Biochemist: The starting design is an antibody Fv against the tRNA-binding domain of cytoplasmic methionine--tRNA ligase from Arabidopsis thaliana.

The target is: TMARLDIRVGKIVKAEKHPKADALYVEEIDVGGGEIRTVVSGLVKYIPLEEMQNRMVCVLCNLKPAKMRDIVSQAMVLAASSSDGSKVELVEPPKTANIGERVT

The starting design is: VH: QVQLVQSGAEVKKPGASVKVSCKASGYDFLQYNMHWVRQAPGQGLEWMGYIDTIFGTVKYNEKFKGKATMTSDTSASTAYMELSSLRSDDTAVYYCARSEYALRDMDYWGQGTTVTVSS VL: DIVMTQSPSTLSASVGDRVTITCKASQSIDDFLAWYQQKPGKAPKLLISDATYLESGVPSRFSGSGSGTEFTLTISSLQPDDFATYFCQQTYLFPFTFGQGTKLEIK

Here is the predicted structure of the unmutated complex.
Amino acid sequence: TMARLDIRVGKIVKAEKHPKADALYVEEIDVGGGEIRTVVSGLVKYIPLEEMQNRMVCVLCNLKPAKMRDIVSQAMVLAASSSDGSKVELVEPPKTANIGERVT
Amino acid sequence: QVQLVQSGAEVKKPGASVKVSCKASGYDFLQYNMHWVRQAPGQGLEWMGYIDTIFGTVKYNEKFKGKATMTSDTSASTAYMELSSLRSDDTAVYYCARSEYALRDMDYWGQGTTVTVSS
Amino acid sequence: DIVMTQSPSTLSASVGDRVTITCKASQSIDDFLAWYQQKPGKAPKLLISDATYLESGVPSRFSGSGSGTEFTLTISSLQPDDFATYFCQQTYLFPFTFGQGTKLEIK
Repeated sequence: TMARLDIRVGKIVKAEKHPKADALYVEEIDVGGGEIRTVVSGLVKYIPLEEMQNRMVCVLCNLKPAKMRDIVSQAMVLAASSSDGSKVELVEPPKTANIGERVT
Repeated sequence: QVQLVQSGAEVKKPGASVKVSCKASGYDFLQYNMHWVRQAPGQGLEWMGYIDTIFGTVKYNEKFKGKATMTSDTSASTAYMELSSLRSDDTAVYYCARSEYALRDMDYWGQGTTVTVSS
Repeated sequence: DIVMTQSPSTLSASVGDRVTITCKASQSIDDFLAWYQQKPGKAPKLLISDATYLESGVPSRFSGSGSGTEFTLTISSLQPDDFATYFCQQTYLFPFTFGQGTKLEIK
């Protein structure tokens, strides 16, 4: 079976457009305990930059780091497509959840 | 180095089923969705759907609902597509292809599996 | 379903020519368009994503342009290795439909 998924509540403390890829953001995400991870995500076309800032998100934390267009991504922020595919939205944790809590 | 290696060619009779496998290596299987694309002889490409390898959920092209069943086995880094109730017009090359999570462009493709359905 | 229409269906050109292939969508797809190259007996290869982004390892003679409903793939100086069939694909709405293909033949 697959290794257990380590999905945590995180907070995007800073997001910027990727310097080498128009469709990617580079985010710094607080995943609890002061641990900040760099995450690269393909959300530019779907979510305006200002809506990425300070956003509470679900973060898959137990992936091997991956280089995405020259920037190492240390986790994955979770998103879902609308039924017709025209929209992609961040999966949001419950509003009462604390940064670093495990999400199931 | 990224590889997507598909199972070998299949010859089937009408009414049978076939399960095509697509084994991934050289990258983290969970970081990519897996798409399936068919190409009938002498024809263009047709997108069949994709599986989200994190949650196992599938978005099917409506044309193939009930015909195709897409699954994955994360522990084996392998995606599967089963075609049921085969007909002669299911004869095609079937490709798996990956896309980065939250992206939709298929940046690496398997070699293709030829499925031939004949009486 | 969004219909993707490529033109021409077949294109003959000489080494060194500048060639363009056009892809038209039946409704706006913004820049959600990819271009693939397929050689006989081989899987497609991604050349361009997001209408204009040249994928790593793809020669710089390839470029893409357009947004909305009309898109072009341009090869600035055709090489013998470019003999292939080219497909566009929209990635805006499910299902992610392909154009019918353009076969590029070297004179």

How does it sit?

Structural biologist: These structures and binding effects are model predictions, so experiments might show otherwise. HC and LC mark the binder's heavy and light chains, each numbered sequentially. The HC loops cover a hydrophobic surface including target L63, M68, M76 and L78, while HC R104 and LC F94 meet target S81 and the following loop. LC D31 and D50 form salt bridges with target K45, and LC E55 with target R69.

Biochemist: What happens with LC F to Q at position 32, where the ring rests against target K45 and Y46?

Structural biologist: Predicted binding is about the same, so the starting design stays. Glutamine still touches target K45 and hydrogen bonds to Y46, which may offset the lost ring packing.

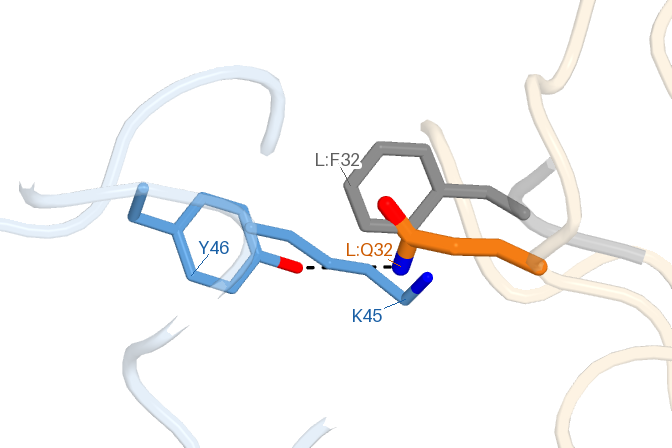
LC F to Q at position 32, with the old side chain gray, the new one orange, and target K45 and Y46 blue. Throughout, dashed lines are the polar contacts of just the one model drawn; some don't hold up in repeat predictions, and the text doesn't count them.

Biochemist: Take HC R to G at position 104 with LC Y to D at position 53. The arginine hydrogen bonds to target S81 and the G85 backbone, the tyrosine to target R69.

Structural biologist: This variant is predicted to bind far worse, and it cannot be placed reliably on the target. Losing the arginine's hydrogen bonds is a plausible cause, but either mutation could contribute.

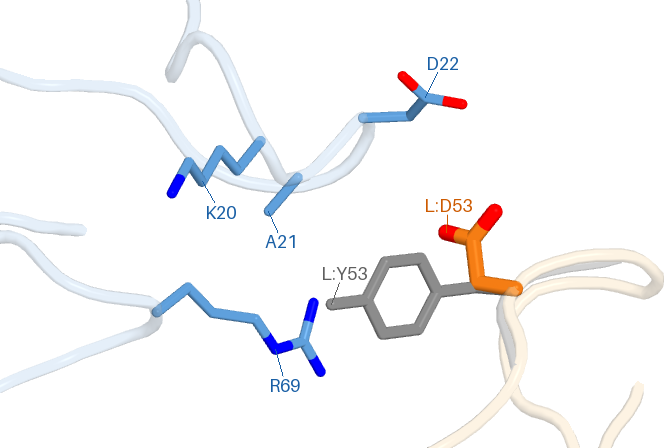
LC Y to D at position 53, overlaid on the earlier design's pose near target K20, A21, D22 and R69.

Biochemist: And HC Y to H at position 101? That tyrosine lies against target M76 and L78 and hydrogen bonds to the A79 backbone.

Structural biologist: The modelled interaction gets stronger, making this the best design so far. Histidine keeps only the contact with target M76, so the contacts don't explain the gain. Perhaps a smaller ring fits more easily.

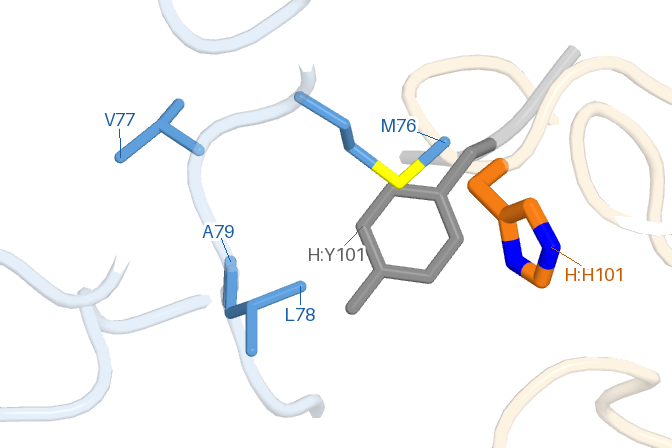
HC Y to H at position 101, beside target M76, V77, L78 and A79.

Biochemist: Suppose we add HC E to F at position 100 and LC Y to E at position 53. The old residues touch target M68 and R69, respectively.

Structural biologist: The pair is predicted to bind better, and both mutations carry forward. HC F100 nestles among target L24, V40, S41 and M68. LC E53 forms a salt bridge with target R69 and a hydrogen bond to the D22 backbone, despite that residue's like charge. Hydrophobic burial and charge pairing may both help.

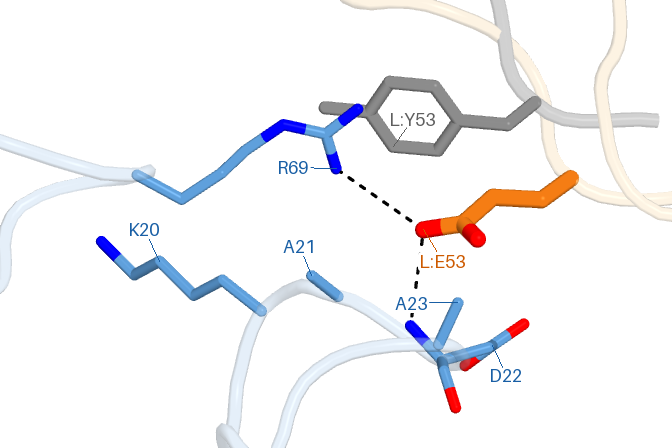
LC Y to E at position 53, with target A21, D22 and R69.

Biochemist: HC A102 sits against target G42. What about A to Q at position 102?

Structural biologist: The modelled interaction is essentially unchanged, and alanine stays. Glutamine hydrogen bonds to the backbone of target G42 and V77, but HC R104 loses its bond to target S81, possibly cancelling the benefit.

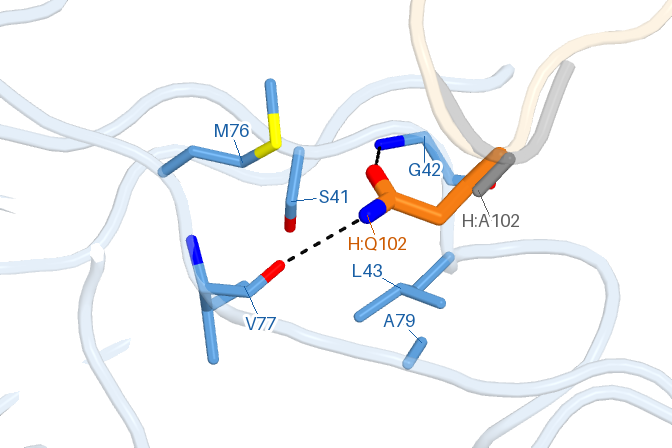
HC A to Q at position 102, near target G42, L43 and V77.

Biochemist: How about HC L to I at position 30 with LC F to T at position 32? The leucine touches target L63, the phenylalanine target K45 and Y46.

Structural biologist: That variant is predicted to bind worse. Isoleucine reaches target L60 as well as L63, but threonine gives up target Y46, and HC R104 loses a hydrogen bond to it too. Since the tolerated glutamine at LC 32 keeps hold of that tyrosine, its loss may matter, though the isoleucine could also cost something.

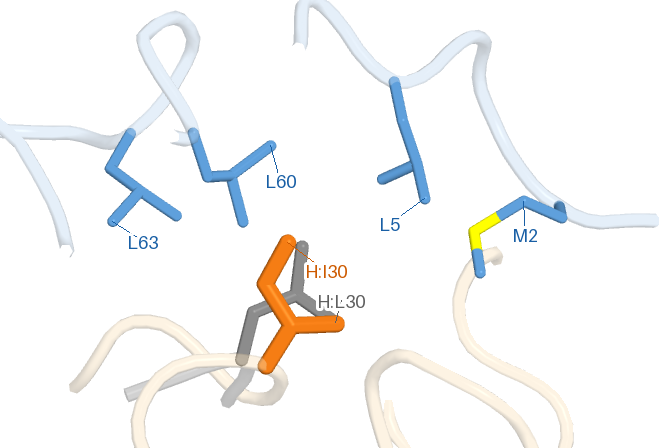
HC L to I at position 30, among target M2, L5, L60 and L63.

Biochemist: Consider HC Y to R at position 32 and LC T to I at position 91. The originals only graze target M68 and Y46, respectively.

Structural biologist: The modelled interaction gets weaker. Both replacements remain peripheral, while HC A102 loses contact with target G42, HC R104 packing against target G85 disappears, and LC D31 loses a hydrogen bond to target K45. The harm may be indirect, through shifted loops.

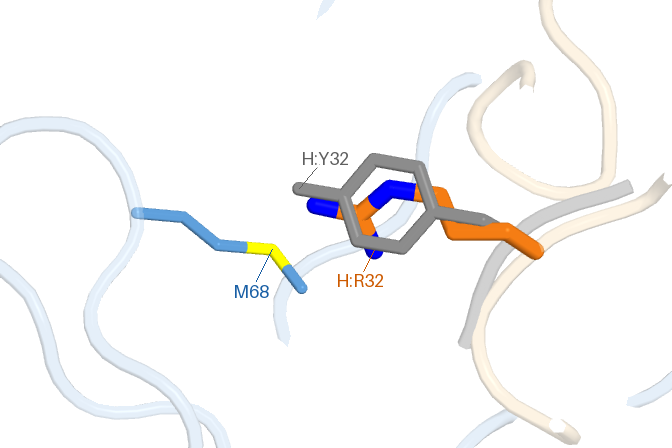
HC Y to R at position 32, near target M68.

Biochemist: What if HC L to I at position 30 comes with HC I to A at position 54? The leucine meets target L63, and the isoleucine target L60 and M76.

Structural biologist: Together they are predicted to bind worse. HC I30 keeps target L63, but alanine hardly reaches the surface. HC F55 gains packing against target L5, I7 and L78, apparently without compensating. Lost bulk at HC 54 is a reasonable explanation, although HC I30 is shared with an earlier unfavorable variant.

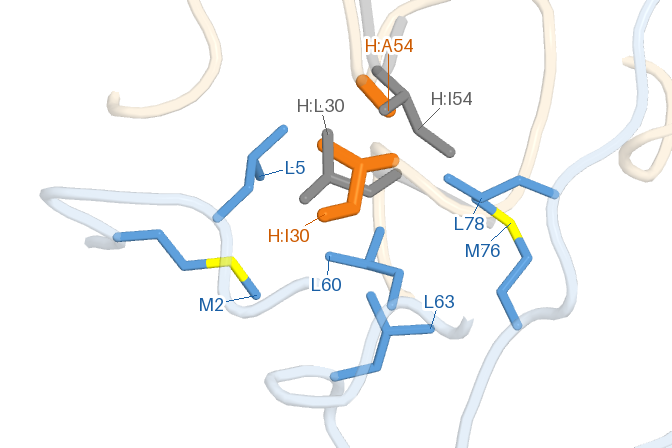
HC L to I at position 30 and I to A at position 54, with target L5, L60, L63 and M76.

Biochemist: HC F100 contacts target L24, V40, S41 and M68. What does F to Y at position 100 do?

Structural biologist: It is predicted to bind about equally well, so phenylalanine remains. Tyrosine lies against target M68 and M76 and hydrogen bonds to the V40 backbone. Either aromatic ring seems to suit this patch.

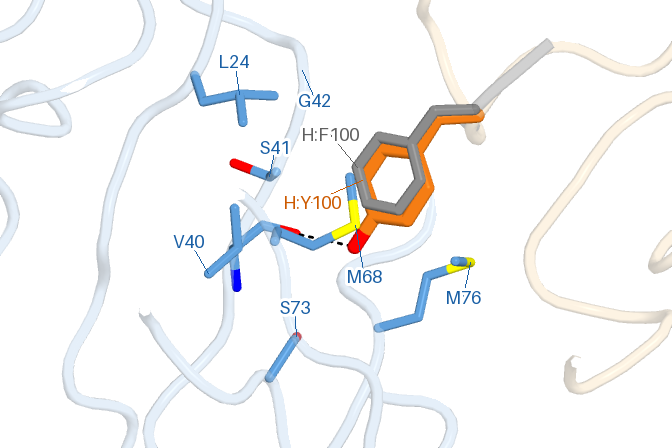
HC F to Y at position 100, among target L24, V40, M68 and M76.

Biochemist: And HC F to V at position 100, in that same patch, with LC S to A at position 56, where serine just brushes target R69?

Structural biologist: Here the modelled interaction weakens. Valine makes no lasting target contact, while alanine brushes target R69 much as serine does. The likelier cause is that valine, though hydrophobic, is too short to replace the ring.

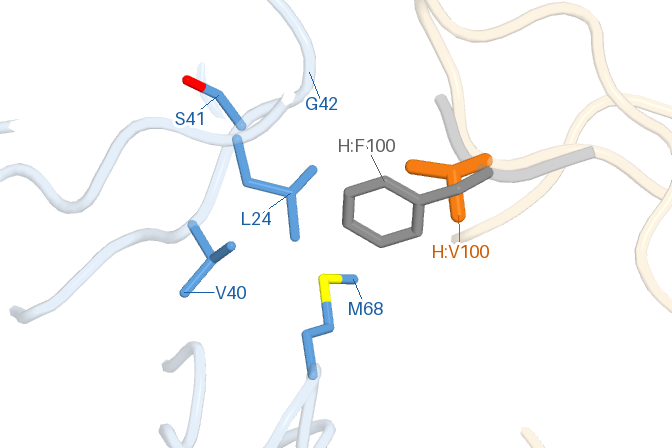
HC F to V at position 100, with target L24, V40, S41 and M68.

Biochemist: What about HC L to Y at position 103, where leucine leans on target G42?

Structural biologist: The variant is predicted to bind worse. Tyrosine contacts target A23 and L24 instead, and HC F100 loses its contact with target L24. The larger side chain may compete with that phenylalanine for space.

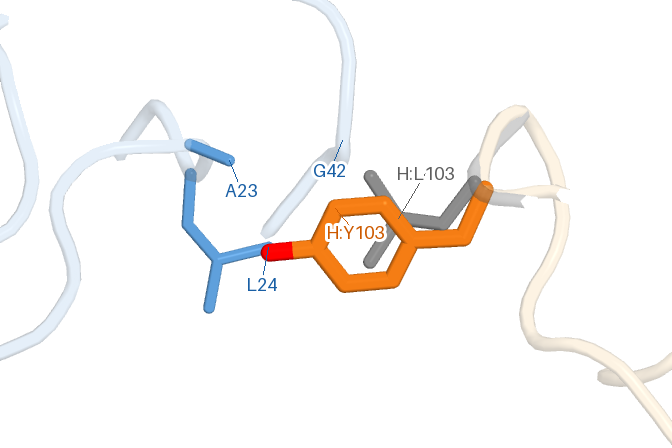
HC L to Y at position 103, beside target A23, L24 and G42.

Biochemist: Take HC F to D at position 100 and LC F to D at position 32. One ring covers the patch around target V40 and M68, the other target K45 and Y46.

Structural biologist: The modelled interaction gets much weaker, and the binder sits differently. HC D100 only skims target A66, while LC D32 forms a salt bridge with target R69. Replacing both rings with short, charged groups probably removes packing that holds the earlier orientation.

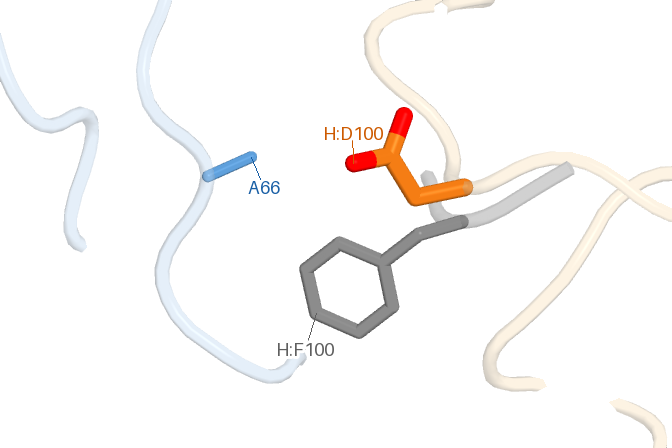
HC F to D at position 100 near target A66, with the old binder overlaid on the new pose.

Biochemist: What of HC T to V at position 53 with HC F to Y at position 55? The threonine has no stable target contact, and the phenylalanine lightly touches target L78.

Structural biologist: This pair is predicted to bind worse. Valine stays off the target, and tyrosine only grazes target L78, A79 and V91. HC R104 loses packing against target G85, but the contacts offer no clear explanation.

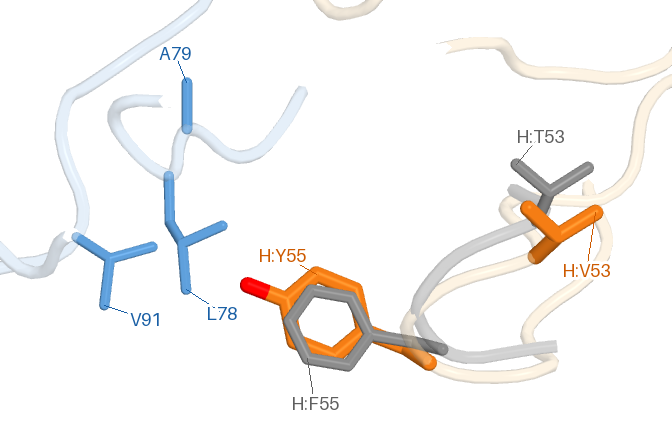
HC T to V at position 53 and F to Y at position 55, near target L78, A79 and V91.

Biochemist: How about HC D to E at position 28 with LC F to N at position 94? The aspartate touches target L63 and K64. The phenylalanine covers target S81, D84 and G85.

Structural biologist: The variant is predicted to bind better and becomes the best design so far. Glutamate keeps the same contacts, including a hydrogen bond to the target K64 backbone. Asparagine contacts only target D84, preserving a backbone-to-backbone hydrogen bond. Elsewhere, HC H101 gains packing against target S41 and a hydrogen bond to the G42 backbone. A subtle resettling may explain the gain, which neither mutation can claim alone.

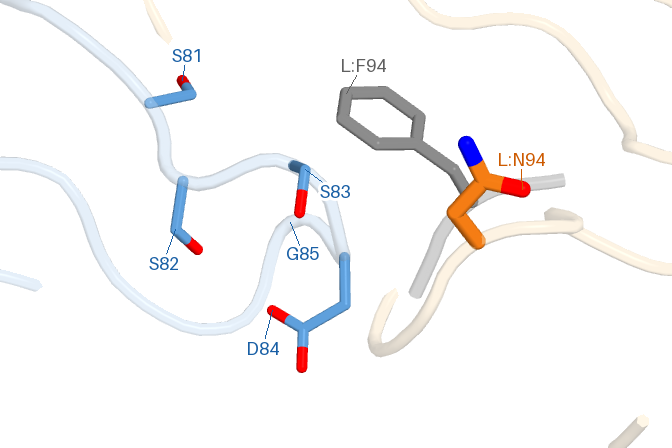
LC F to N at position 94, beside target S81 through G85.

Biochemist: HC H101 now touches target S41, G42, L43 and M76, with hydrogen bonds to the G42 and V77 backbone. What happens with H to Y at position 101?

Structural biologist: The modelled interaction gets weaker. Tyrosine returns to target M76, L78 and A79, giving up histidine's hydrogen bonds for one to the A79 backbone. HC F100 loses target V40, and HC R104 its bond to target S81. Again, the smaller ring seems to fit this loop better.

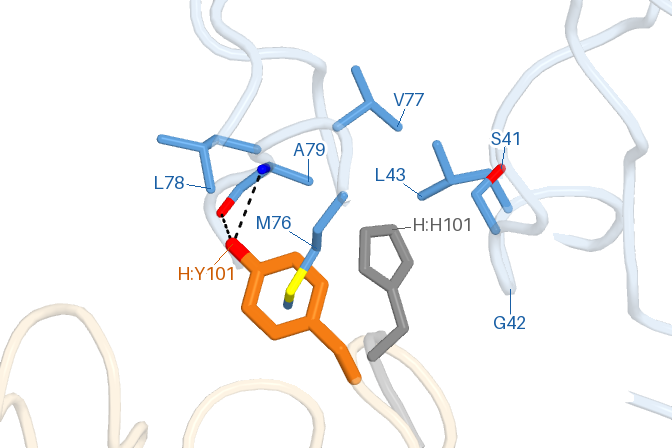
HC H to Y at position 101, among target G42, M76, V77, L78 and A79.

Biochemist: And HC R to L at position 104 with LC E to W at position 53? The arginine hydrogen bonds to target Y46, S81 and G85, and the glutamate engages target A21, D22 and R69.

Structural biologist: That variant is predicted to bind far worse. Leucine finds no persistent contact, and tryptophan lies against target K20 and R69 without the salt bridge. These sites probably need polar partners, though the two effects can't be separated.

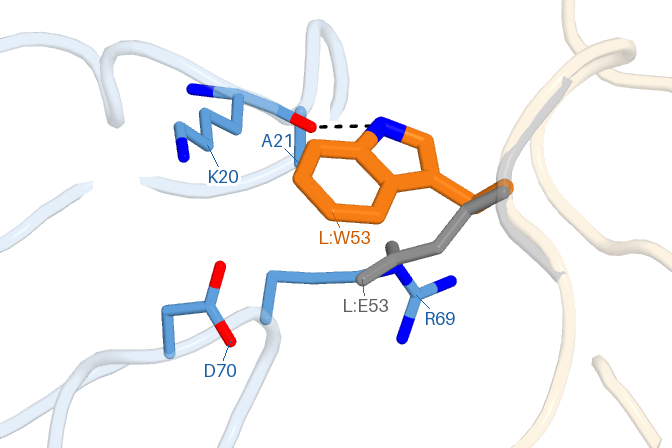
LC E to W at position 53 near target K20 and R69, with the old binder overlaid on the new pose.

Biochemist: Which design comes out best overall?

Structural biologist: The one carrying HC D to E at position 28, E to F at position 100 and Y to H at position 101, plus LC Y to E at position 53 and F to N at position 94. It is predicted to bind far better than the start, with a confidently modelled interface.

Its sequence is: VH: QVQLVQSGAEVKKPGASVKVSCKASGYEFLQYNMHWVRQAPGQGLEWMGYIDTIFGTVKYNEKFKGKATMTSDTSASTAYMELSSLRSDDTAVYYCARSFHALRDMDYWGQGTTVTVSS VL: DIVMTQSPSTLSASVGDRVTITCKASQSIDDFLAWYQQKPGKAPKLLISDATELESGVPSRFSGSGSGTEFTLTISSLQPDDFATYFCQQTYLNPFTFGQGTKLEIK

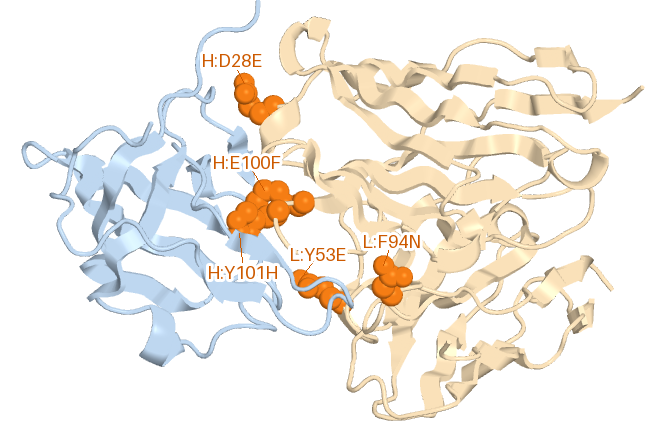
The whole final complex, with the target pale blue, the binder pale orange and side chains that differ from the start as orange spheres.

Biochemist: So what does this target want from a binder?

Structural biologist: The predictions favor an aromatic ring, F or Y, at HC 100 beside target V40 and M68. They favor histidine over tyrosine at HC 101, the clearest lesson because it is isolated in both directions. They also favor arginine at HC 104, bonding to target Y46, S81 and G85, and glutamate at LC 53, facing target R69, although that evidence comes from paired mutations.

Around this core, the favored design keeps acidic LC 31 and 50 beside target K45, a residue at LC 32 that reaches target Y46, and hydrophobic HC L30 and I54. HC E28 and LC N94 are favored as a pair. The predictions argue against short side chains at HC 100, tyrosine at HC 103 and giving up HC R104, and they warn that even residues at the fringe are not always free to change.